Antibody Fv design against a ketosteroid isomerase homolog

The target is a ketosteroid isomerase homolog from Parafilimonas.

Target sequence: MLMAATVNAAFSQNDDKANVLAVERNVADAFSKHSIPTLLAIFTDDATIITPSGQLITKQQLQHRAQPINGLTLSDMQVKIKGNIAIVTGMQTETGKDASGGPYSLKSYFTDVLERKNGAWLITASQATPVQ

Starting Fv, numbered sequentially along each chain: VH: DVQLQESGPSLVKPSQTLSLTCSVTGDSSTIYEWSWIRKFPGNRLEYMGYVLLGGITDYNPSLKSRISITRDTSKNQYYLDLNSVTTEDTATYYCANGYFEYWGQGTLVTVSA VL: DIVLTQSPATLSVTPGNSVSLSCRASQSISKYLHWYQQKSHESPRLLIKYASELESGIPSRFRGRGRGTRFRLSINSVETEDFGMYFCQQNLNLPLTFGGGTKLEIK

Predicted starting complex, target first:
């Protein structure tokens, strides 16, 4: 009797960690290059984003959020996979120009929550807290 | 330095699936997005879709029911499948990175009986 | 879809003279327009990104300008290697779209 337990053997935790990290790199690159179509593809439709300044925004506001950014880099990332949910923590460094045209550099710790949808990892929640 | 090269059949029969491979060599460490574009006779360019390093895809709605773009990052290969082709799919097919900075040489695919 | 209309379809020029190519978008695309060159038997080559930013390695005789719906590519003192096709491309809304092209040819 072949009772094939439906085995979702196509995924491993190492593959998932690599894919989740790749999504984080895609986000950083898209912000740095103002690739708006790419940003919109990475976040779920119901994603919630809390910026370093404490604003709660939706993914439809990402074009505006990207405007001051000249660069975004991520470091010290740690990934935990919990089934179809992933949690990433790390450091982000944002550079750009403020409203007066002056340059800024801002470091923040971040937490991103990703969910697996249709074979891809999408960000569903993101929060950054400035480093004191 | 990074180089892209398309490979696959040059002739495909109507109703079959067109399958192409984009092979990437050189330093691809800063490439995060891979796109397929085609050029029809008469010099019209059409964006077909992309796959991100993280696996997310986007497809031109005109092709959405027929197109699949996939990746194998361990081989540095990216794949295009276009189902149910007709003679109107005859074109030169290019792979490129997401900002279309780097393009492959292109491969002509003719769809005919 | 955002339609990009390039004009003229063909532009004949004697080397040494300057030219300007137009691209018009069917709706505002802000600065999210790129320009490409494609010579015979070659792949497209990125010249200008974000309307006016010259890509690394592109000669300074190429200049882009515009915002919103109207964009131009200028080539100051055309050289023989500049002949070929020129395409604009918008990178704001999916699907990404290209203009129909302008052929730059020797007069």
């Amino acid at each position: 009797m072949l009772m094939a337990a439906t085995v979702n053997a196509a995924f491993s935790q190492n593959d998932d960690k690599a894919n989740v990290l790749a999504v984080e790199r895609n986000v950083a690159d898209a912000f740095s290059k103002h690739s708006i179509p790419t940003l919109l593809a990475i976040f779920t439709d119901d994603a919630t984003i809390i910026t370093p300044s404490g604003q709660l925004i939706t993914k439809q506001q990402l074009q505006h959020r990207a405007q001051p950014i000249n660069g975004l880099t991520l470091s010290d990332m740690q990934v935990k996979i919990k089934g179809n949910i992933a949690i990433v923590t790390g450091m982000q460094t944002e550079t750009g120009k403020d409203a007066s045209g002056g340059p800024y550099s801002l470091k923040s710790y971040f937490t991103d929550v990703l969910e697996r949808k249709n074979g891809a990892w999408l960000i569903t929640a993101s929060q950054a807290t400035p480093v004191q | 330095d990074v180089q892209l090269q398309e490979s696959g059949p040059s002739l495909v029969k109507p109703s079959q699936t067109l399958s192409l491979t984009c092979s990437v060599t050189g330093d691809s460490s800063t490439i995060y997005e891979w796109s397929w574009i085609r050029k029809f006779p008469g010099n019209r360019l059409e964006y077909m879709g992309y796959v991100l390093l993280g696996g997310i895809t986007d497809y031109n709605p005109s092709l959405k029911s027929r197109i699949s773009i996939t990746r194998d990052t361990s081989k540095n290969q990216y794949y295009l499948d276009l189902n149910s082709v007709t003679t109107e799919d005859t074109a030169t097919y290019y792979c490129a990175n997401g900002y279309f900075e780097y393009w492959g040489q292109g491969t002509l695919v003719t769809v005919s009986a | 879809d955002i339609v990009l209309t390039q004009s003229p379809a063909t532009l004949s020029v004697t080397p040494g003279n300057s030219v300007s190519l137009s691209c018009r978008a069917s709706q505002s695309i802000s600065k999210y327009l790129h320009w490409y060159q494609q010579k015979s038997h070659e792949s497209p080559r990125l010249l200008i990104k974000y309307a006016s930013e010259l890509e690394s390695g592109i000669p300074s005789r190429f200049r882009g300008r515009g915002r919103g719906t109207r964009f131009r590519l200028s080539i100051n003192s055309v050289e023989t290697e500049d002949f070929g096709m020129y395409f604009c491309q918008q990178n704001l809304n999916l699907p990404l779209t290209f203009g129909g092209g302008t052929k730059l040819e020797i007069k």

All structures and binding effects described here are computed predictions, not measurements.

Step 1 changes heavy Y to L at position 32, heavy G to I at position 55 and light Y to Q at position 50. Heavy Y32 rests against target R25 and D29 and makes a backbone hydrogen bond with N26, light Y50 hydrogen-bonds to the backbone of target K33, and heavy G55 has no consistent partner. Predicted affinity decreases sharply, so the starting design remains the template. The variant cannot be placed reliably on the target. Losing the tyrosine contacts may contribute, but the changes cannot be separated.

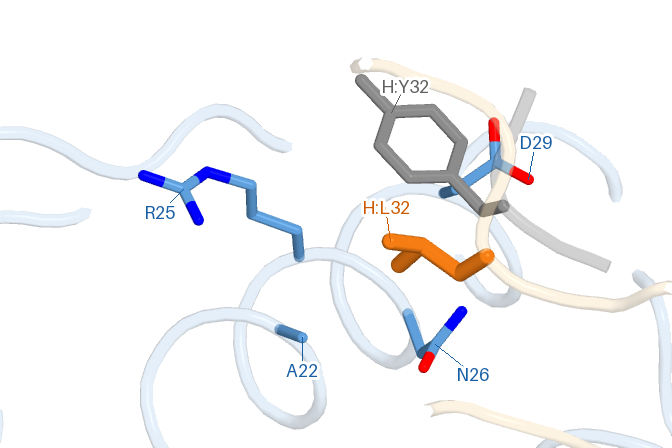
Heavy Y to L at position 32, overlaid on the earlier pose, with the old side chain gray, the new one orange and target A22, R25, N26 and D29 blue. The close-ups each come from a single predicted structure, whose polar contacts are dashed; the discussion ignores those that don't recur across predictions.

Step 2 combines heavy G to F at position 54, heavy G to L at position 55 and light K to Y at position 31. Heavy G54 has a backbone hydrogen bond with target N26, heavy G55 makes no lasting contact, and light K31 grazes target H34. The predicted effect is strongly negative, and the template stands. No dependable pose emerges, perhaps because CDR-H2 cannot accommodate bulky side chains in place of both glycines.

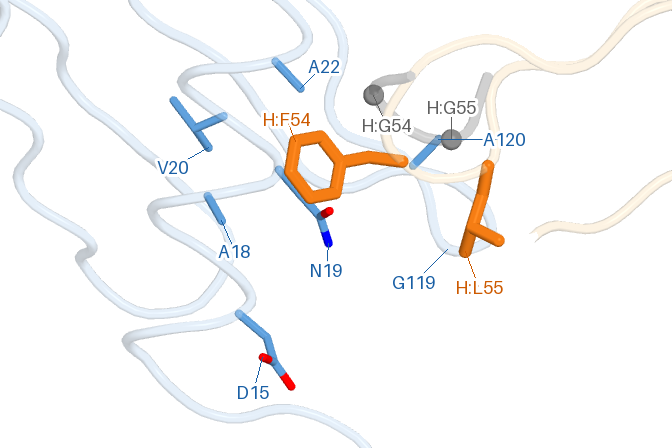
Heavy G to F at position 54 and G to L at position 55, overlaid on the earlier pose near target A18, N19, A22 and A120.

Step 3 changes heavy L to V at position 52, where the CDR-H2 leucine lies against target N26, T38 and I42. This is expected to hurt badly and is dropped. The variant's placement is uncertain, but the shorter, beta-branched valine plausibly cannot span the same patch.

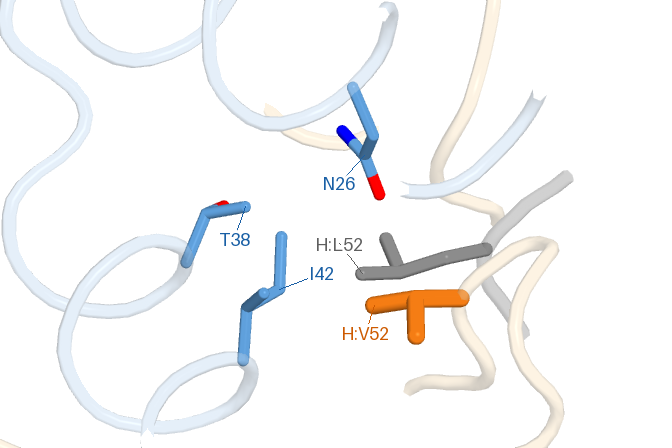
Heavy L to V at position 52, with target N26, T38 and I42.

Step 4 changes light L to I at position 96, a CDR-L3 site that only brushes target P37. The change is predicted to diminish binding greatly and is not kept. There is no trustworthy pose, and so faint an original contact does not explain the loss.

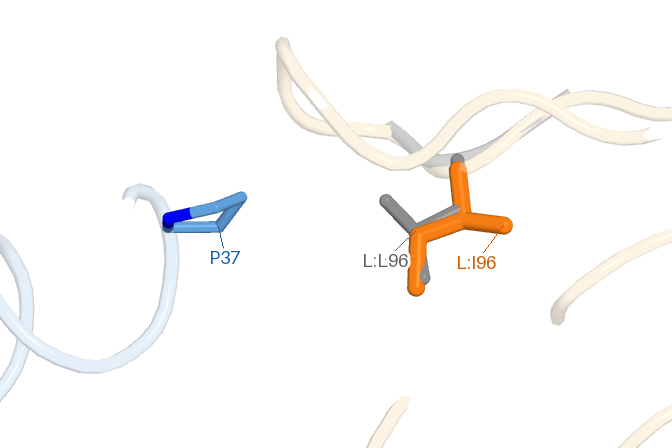
Light L to I at position 96, overlaid on the earlier pose beside target P37.

Step 5 changes heavy Y to W at position 50 in CDR-H2, where the tyrosine just reaches target P37, T38 and A41. Predicted affinity increases greatly, and this becomes the template. Heavy W50 presses against target P37 and T38, and light N91 and L96 also close on that proline. Heavy E33 gains a hydrogen bond to target N26, while heavy Y32 loses its own and heavy L52 leaves target N26 and T38. The larger ring probably fills space that tyrosine leaves loose.

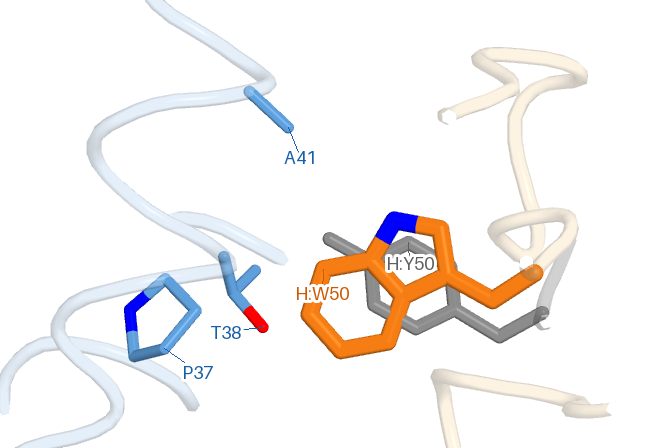
Heavy Y to W at position 50, with target P37, T38 and A41.

Step 6 changes heavy Y to H at position 99 in CDR-H3, where the tyrosine now leans on target S35. Predicted affinity is essentially unchanged, and the template keeps tyrosine. Histidine touches target K33 as well as S35, suggesting that either ring serves here.

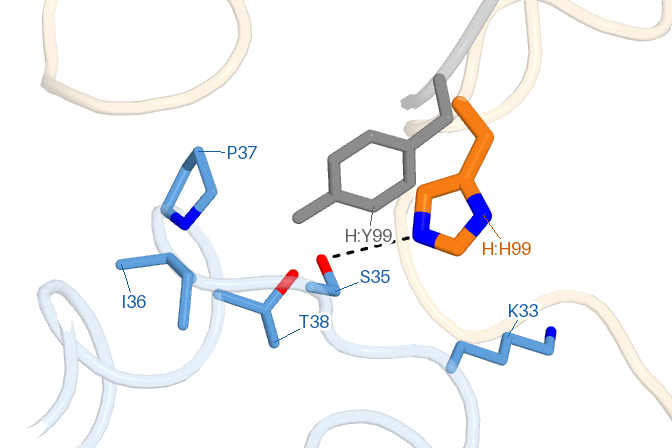
Heavy Y to H at position 99, with target K33, S35, I36, P37 and T38.

Step 7 changes heavy L to F at position 52, whose leucine currently contacts target I42. The predicted effect is negative, so leucine stays. Phenylalanine reaches target T38, A41 and I42, and framework residue heavy R71 gains a hydrogen bond to target N19. These added contacts do not explain the decline, though the rigid ring may fit less comfortably.

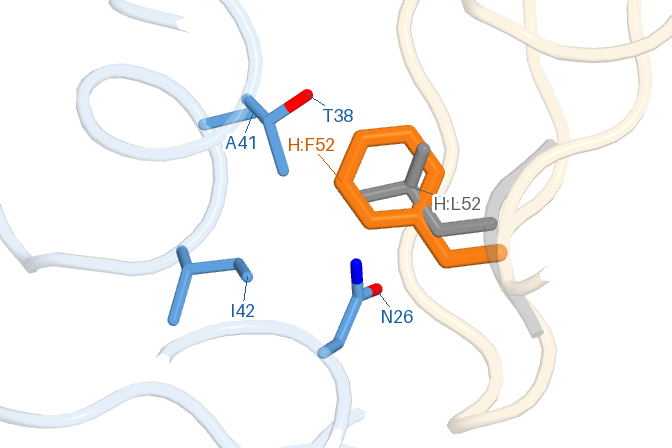
Heavy L to F at position 52, with target N26, T38, A41 and I42.

Step 8 changes heavy G to D at position 98, a CDR-H3 site with no stable target contact. This is predicted to boost binding and joins the template. The aspartate forms a salt bridge with target K33, which apparently outweighs the nearby negative charge of target D29. Heavy W50 now meets target A41, heavy L52 returns to target N26, and the heavy Y32 backbone replaces heavy E33 in hydrogen bonding to that asparagine.

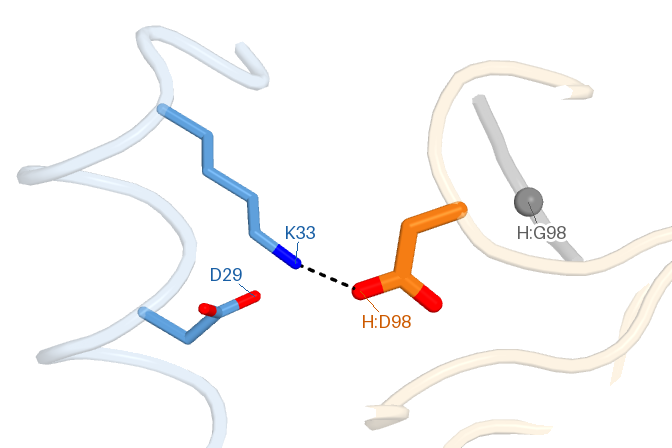
Heavy G to D at position 98 near target D29 and K33, with the old binder overlaid on the new pose.

Step 9 makes three heavy changes: W to I at position 50, I to W at position 56 and D to W at position 98. The outgoing residues respectively touch target A41, lie against I42 and L122, and pair with K33. Predicted affinity decreases steeply, and none is kept. Heavy W56 spreads over target V23, N26, A41, I42 and L122, but heavy I50 has no consistent contact and heavy W98 trades the salt bridge for target P37. Those losses probably outweigh the broader packing.

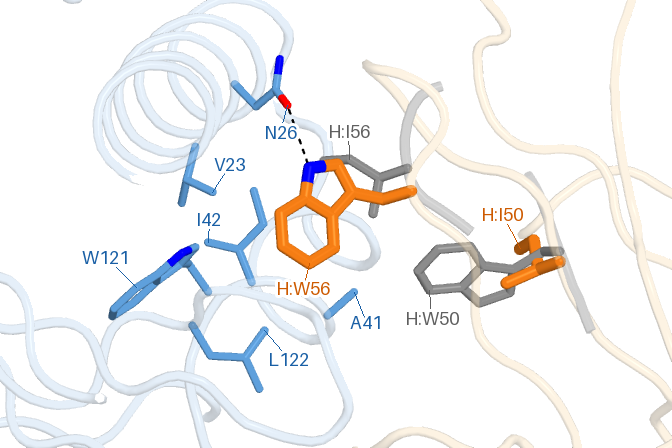
Heavy I to W at position 56 and W to I at position 50 near target V23, A41, I42 and L122, with the old binder overlaid on the new pose.

Step 10 changes heavy W to Y at position 50, heavy L to F at position 52 and light L to F at position 92. In the template, heavy W50 touches target A41, heavy L52 covers target N26, T38 and I42, and light L92 meets target I36. The set is expected to hurt severely and is discarded. No reliable pose results. Both heavy changes go in directions already disfavored alone, so the light change cannot be judged.

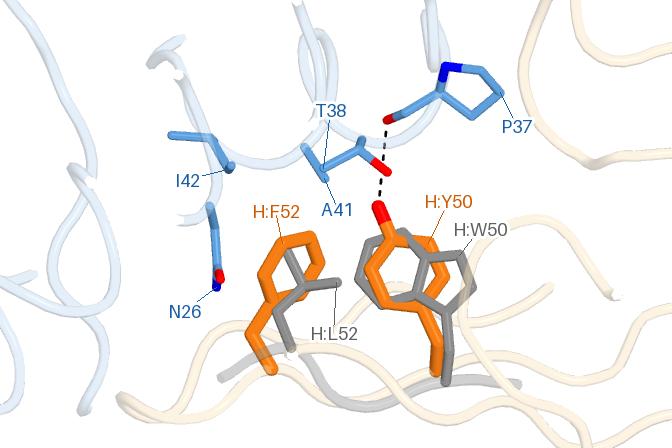
Heavy L to F at position 52 and W to Y at position 50, with target N26, P37, T38, A41 and I42.

Step 11 makes three heavy changes: W to F at position 50, G to A at position 54 and Y to H at position 99. Heavy W50 touches target A41, the heavy G54 backbone bonds to target N26, and heavy Y99 lies on target K33 and hydrogen-bonds to its backbone. Predicted affinity increases, and all three enter the template. Heavy F50 still meets target A41, heavy A54 keeps the backbone bond while reaching target A22 and V23, and heavy H99 contacts target K33 and hydrogen-bonds to S35. Backbone hydrogen bonds also appear from heavy T30 to target K33 and from light L92 to target Q63. Alanine's methyl group plausibly suits its small nonpolar patch, but no single change can be credited.

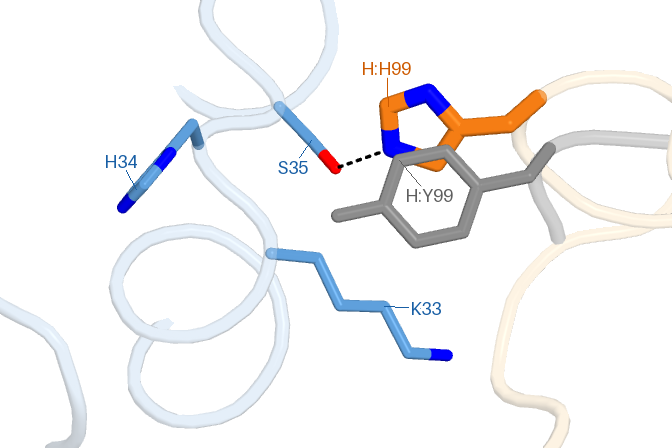
Heavy Y to H at position 99, with target K33, H34 and S35.

Step 12 changes light Y to N at position 32, where the CDR-L1 tyrosine sits against target I36. The predicted effect is about neutral, and the template stands. Asparagine only skims target I36, and heavy H99 loses its packing against target S35. New contacts from heavy L53 to target R25 and from light Y50 to the target H34 backbone may compensate.

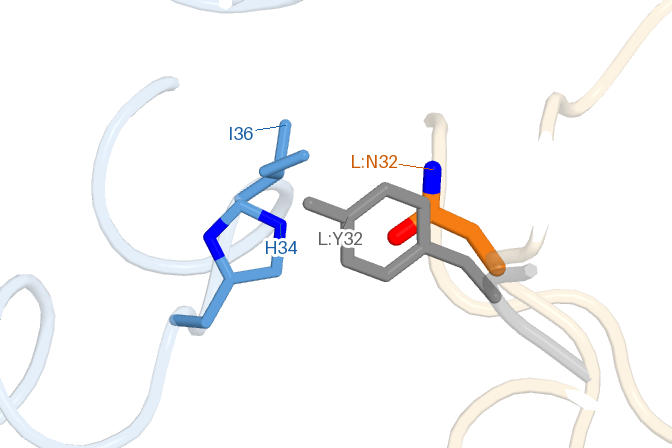
Light Y to N at position 32, with target H34 and I36.

Step 13 combines heavy L to I at position 52, heavy D to N at position 98 and light Y to L at position 32. The old residues respectively cover target N26, T38 and I42, form the salt bridge with K33, and touch I36. The combination is predicted to diminish binding greatly and is dropped. Heavy I52 keeps the same partners and light L32 reaches target H34 and I36, but heavy N98 disengages. Hydrogen bonds from heavy T30 to target K33 and from heavy E33 to target T38 also disappear. Losing the charge is a likely cause, though it is not tested alone here.

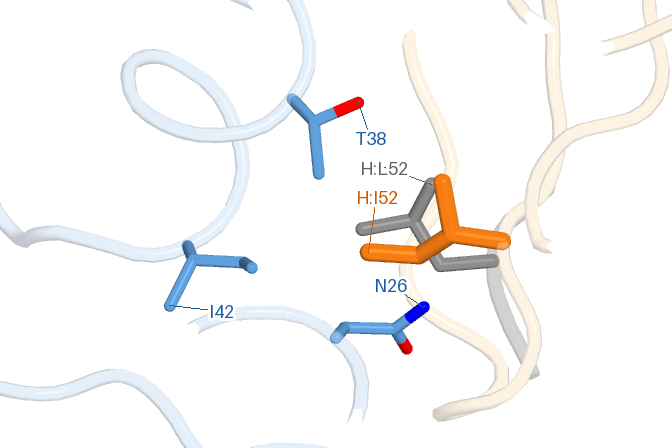
Heavy L to I at position 52, with target N26, T38 and I42.

Step 14 changes light N to H at position 91 in CDR-L3, where asparagine rests on target P37. Predicted affinity stays about level, so asparagine remains. Histidine touches target S35 along with P37, an extra contact that seems to add little.

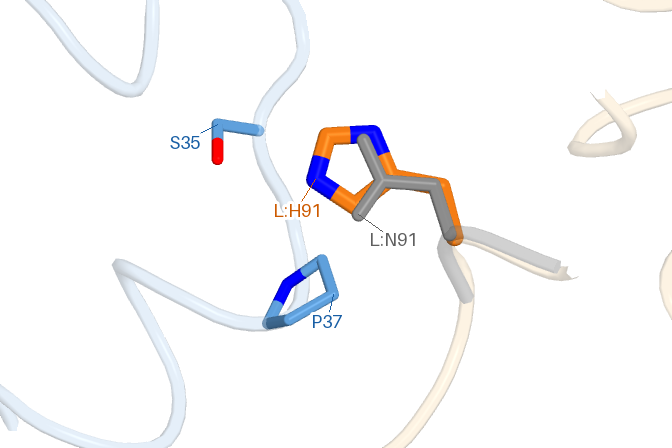
Light N to H at position 91, with target S35 and P37.

The best design is the template from step 11, carrying heavy F50, A54, D98 and H99 with the original light chain. Its predicted affinity is far above that of the start, and its interface is modelled with confidence.

Final Fv: VH: DVQLQESGPSLVKPSQTLSLTCSVTGDSSTIYEWSWIRKFPGNRLEYMGFVLLAGITDYNPSLKSRISITRDTSKNQYYLDLNSVTTEDTATYYCANDHFEYWGQGTLVTVSA VL: DIVLTQSPATLSVTPGNSVSLSCRASQSISKYLHWYQQKSHESPRLLIKYASELESGIPSRFRGRGRGTRFRLSINSVETEDFGMYFCQQNLNLPLTFGGGTKLEIK

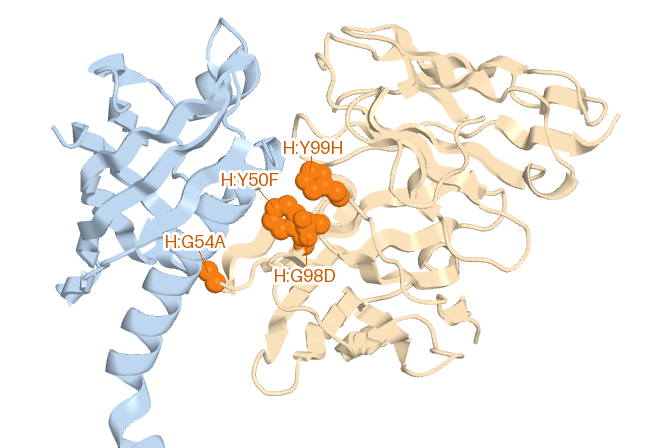
The final complex, with the target pale blue, the binder pale orange and side chains that differ from the start as orange spheres.

The predictions favor a closely fitted, nonpolar CDR-H2 against the target helices bearing A22, V23, A41 and I42. Heavy position 50 does best with tryptophan or, alongside other changes, phenylalanine. Heavy position 52 prefers leucine, with both valine and phenylalanine expected to hurt. A small residue at heavy position 54 preserves the backbone bond to target N26, and heavy I56 extends the packing to target L122.

In CDR-H3, the predictions favor aspartate at heavy position 98 to pair with target K33, and accept histidine or tyrosine at heavy position 99. The light chain covers target I36 and P37, tolerating asparagine at its position 32 and histidine at 91 but strongly preferring leucine over isoleucine at 96. On the weaker evidence of combined changes, it also seems best to avoid bulky residues at heavy positions 54 and 55, loss of the ring at heavy position 50, and replacement of heavy Y32 and light Y50 together.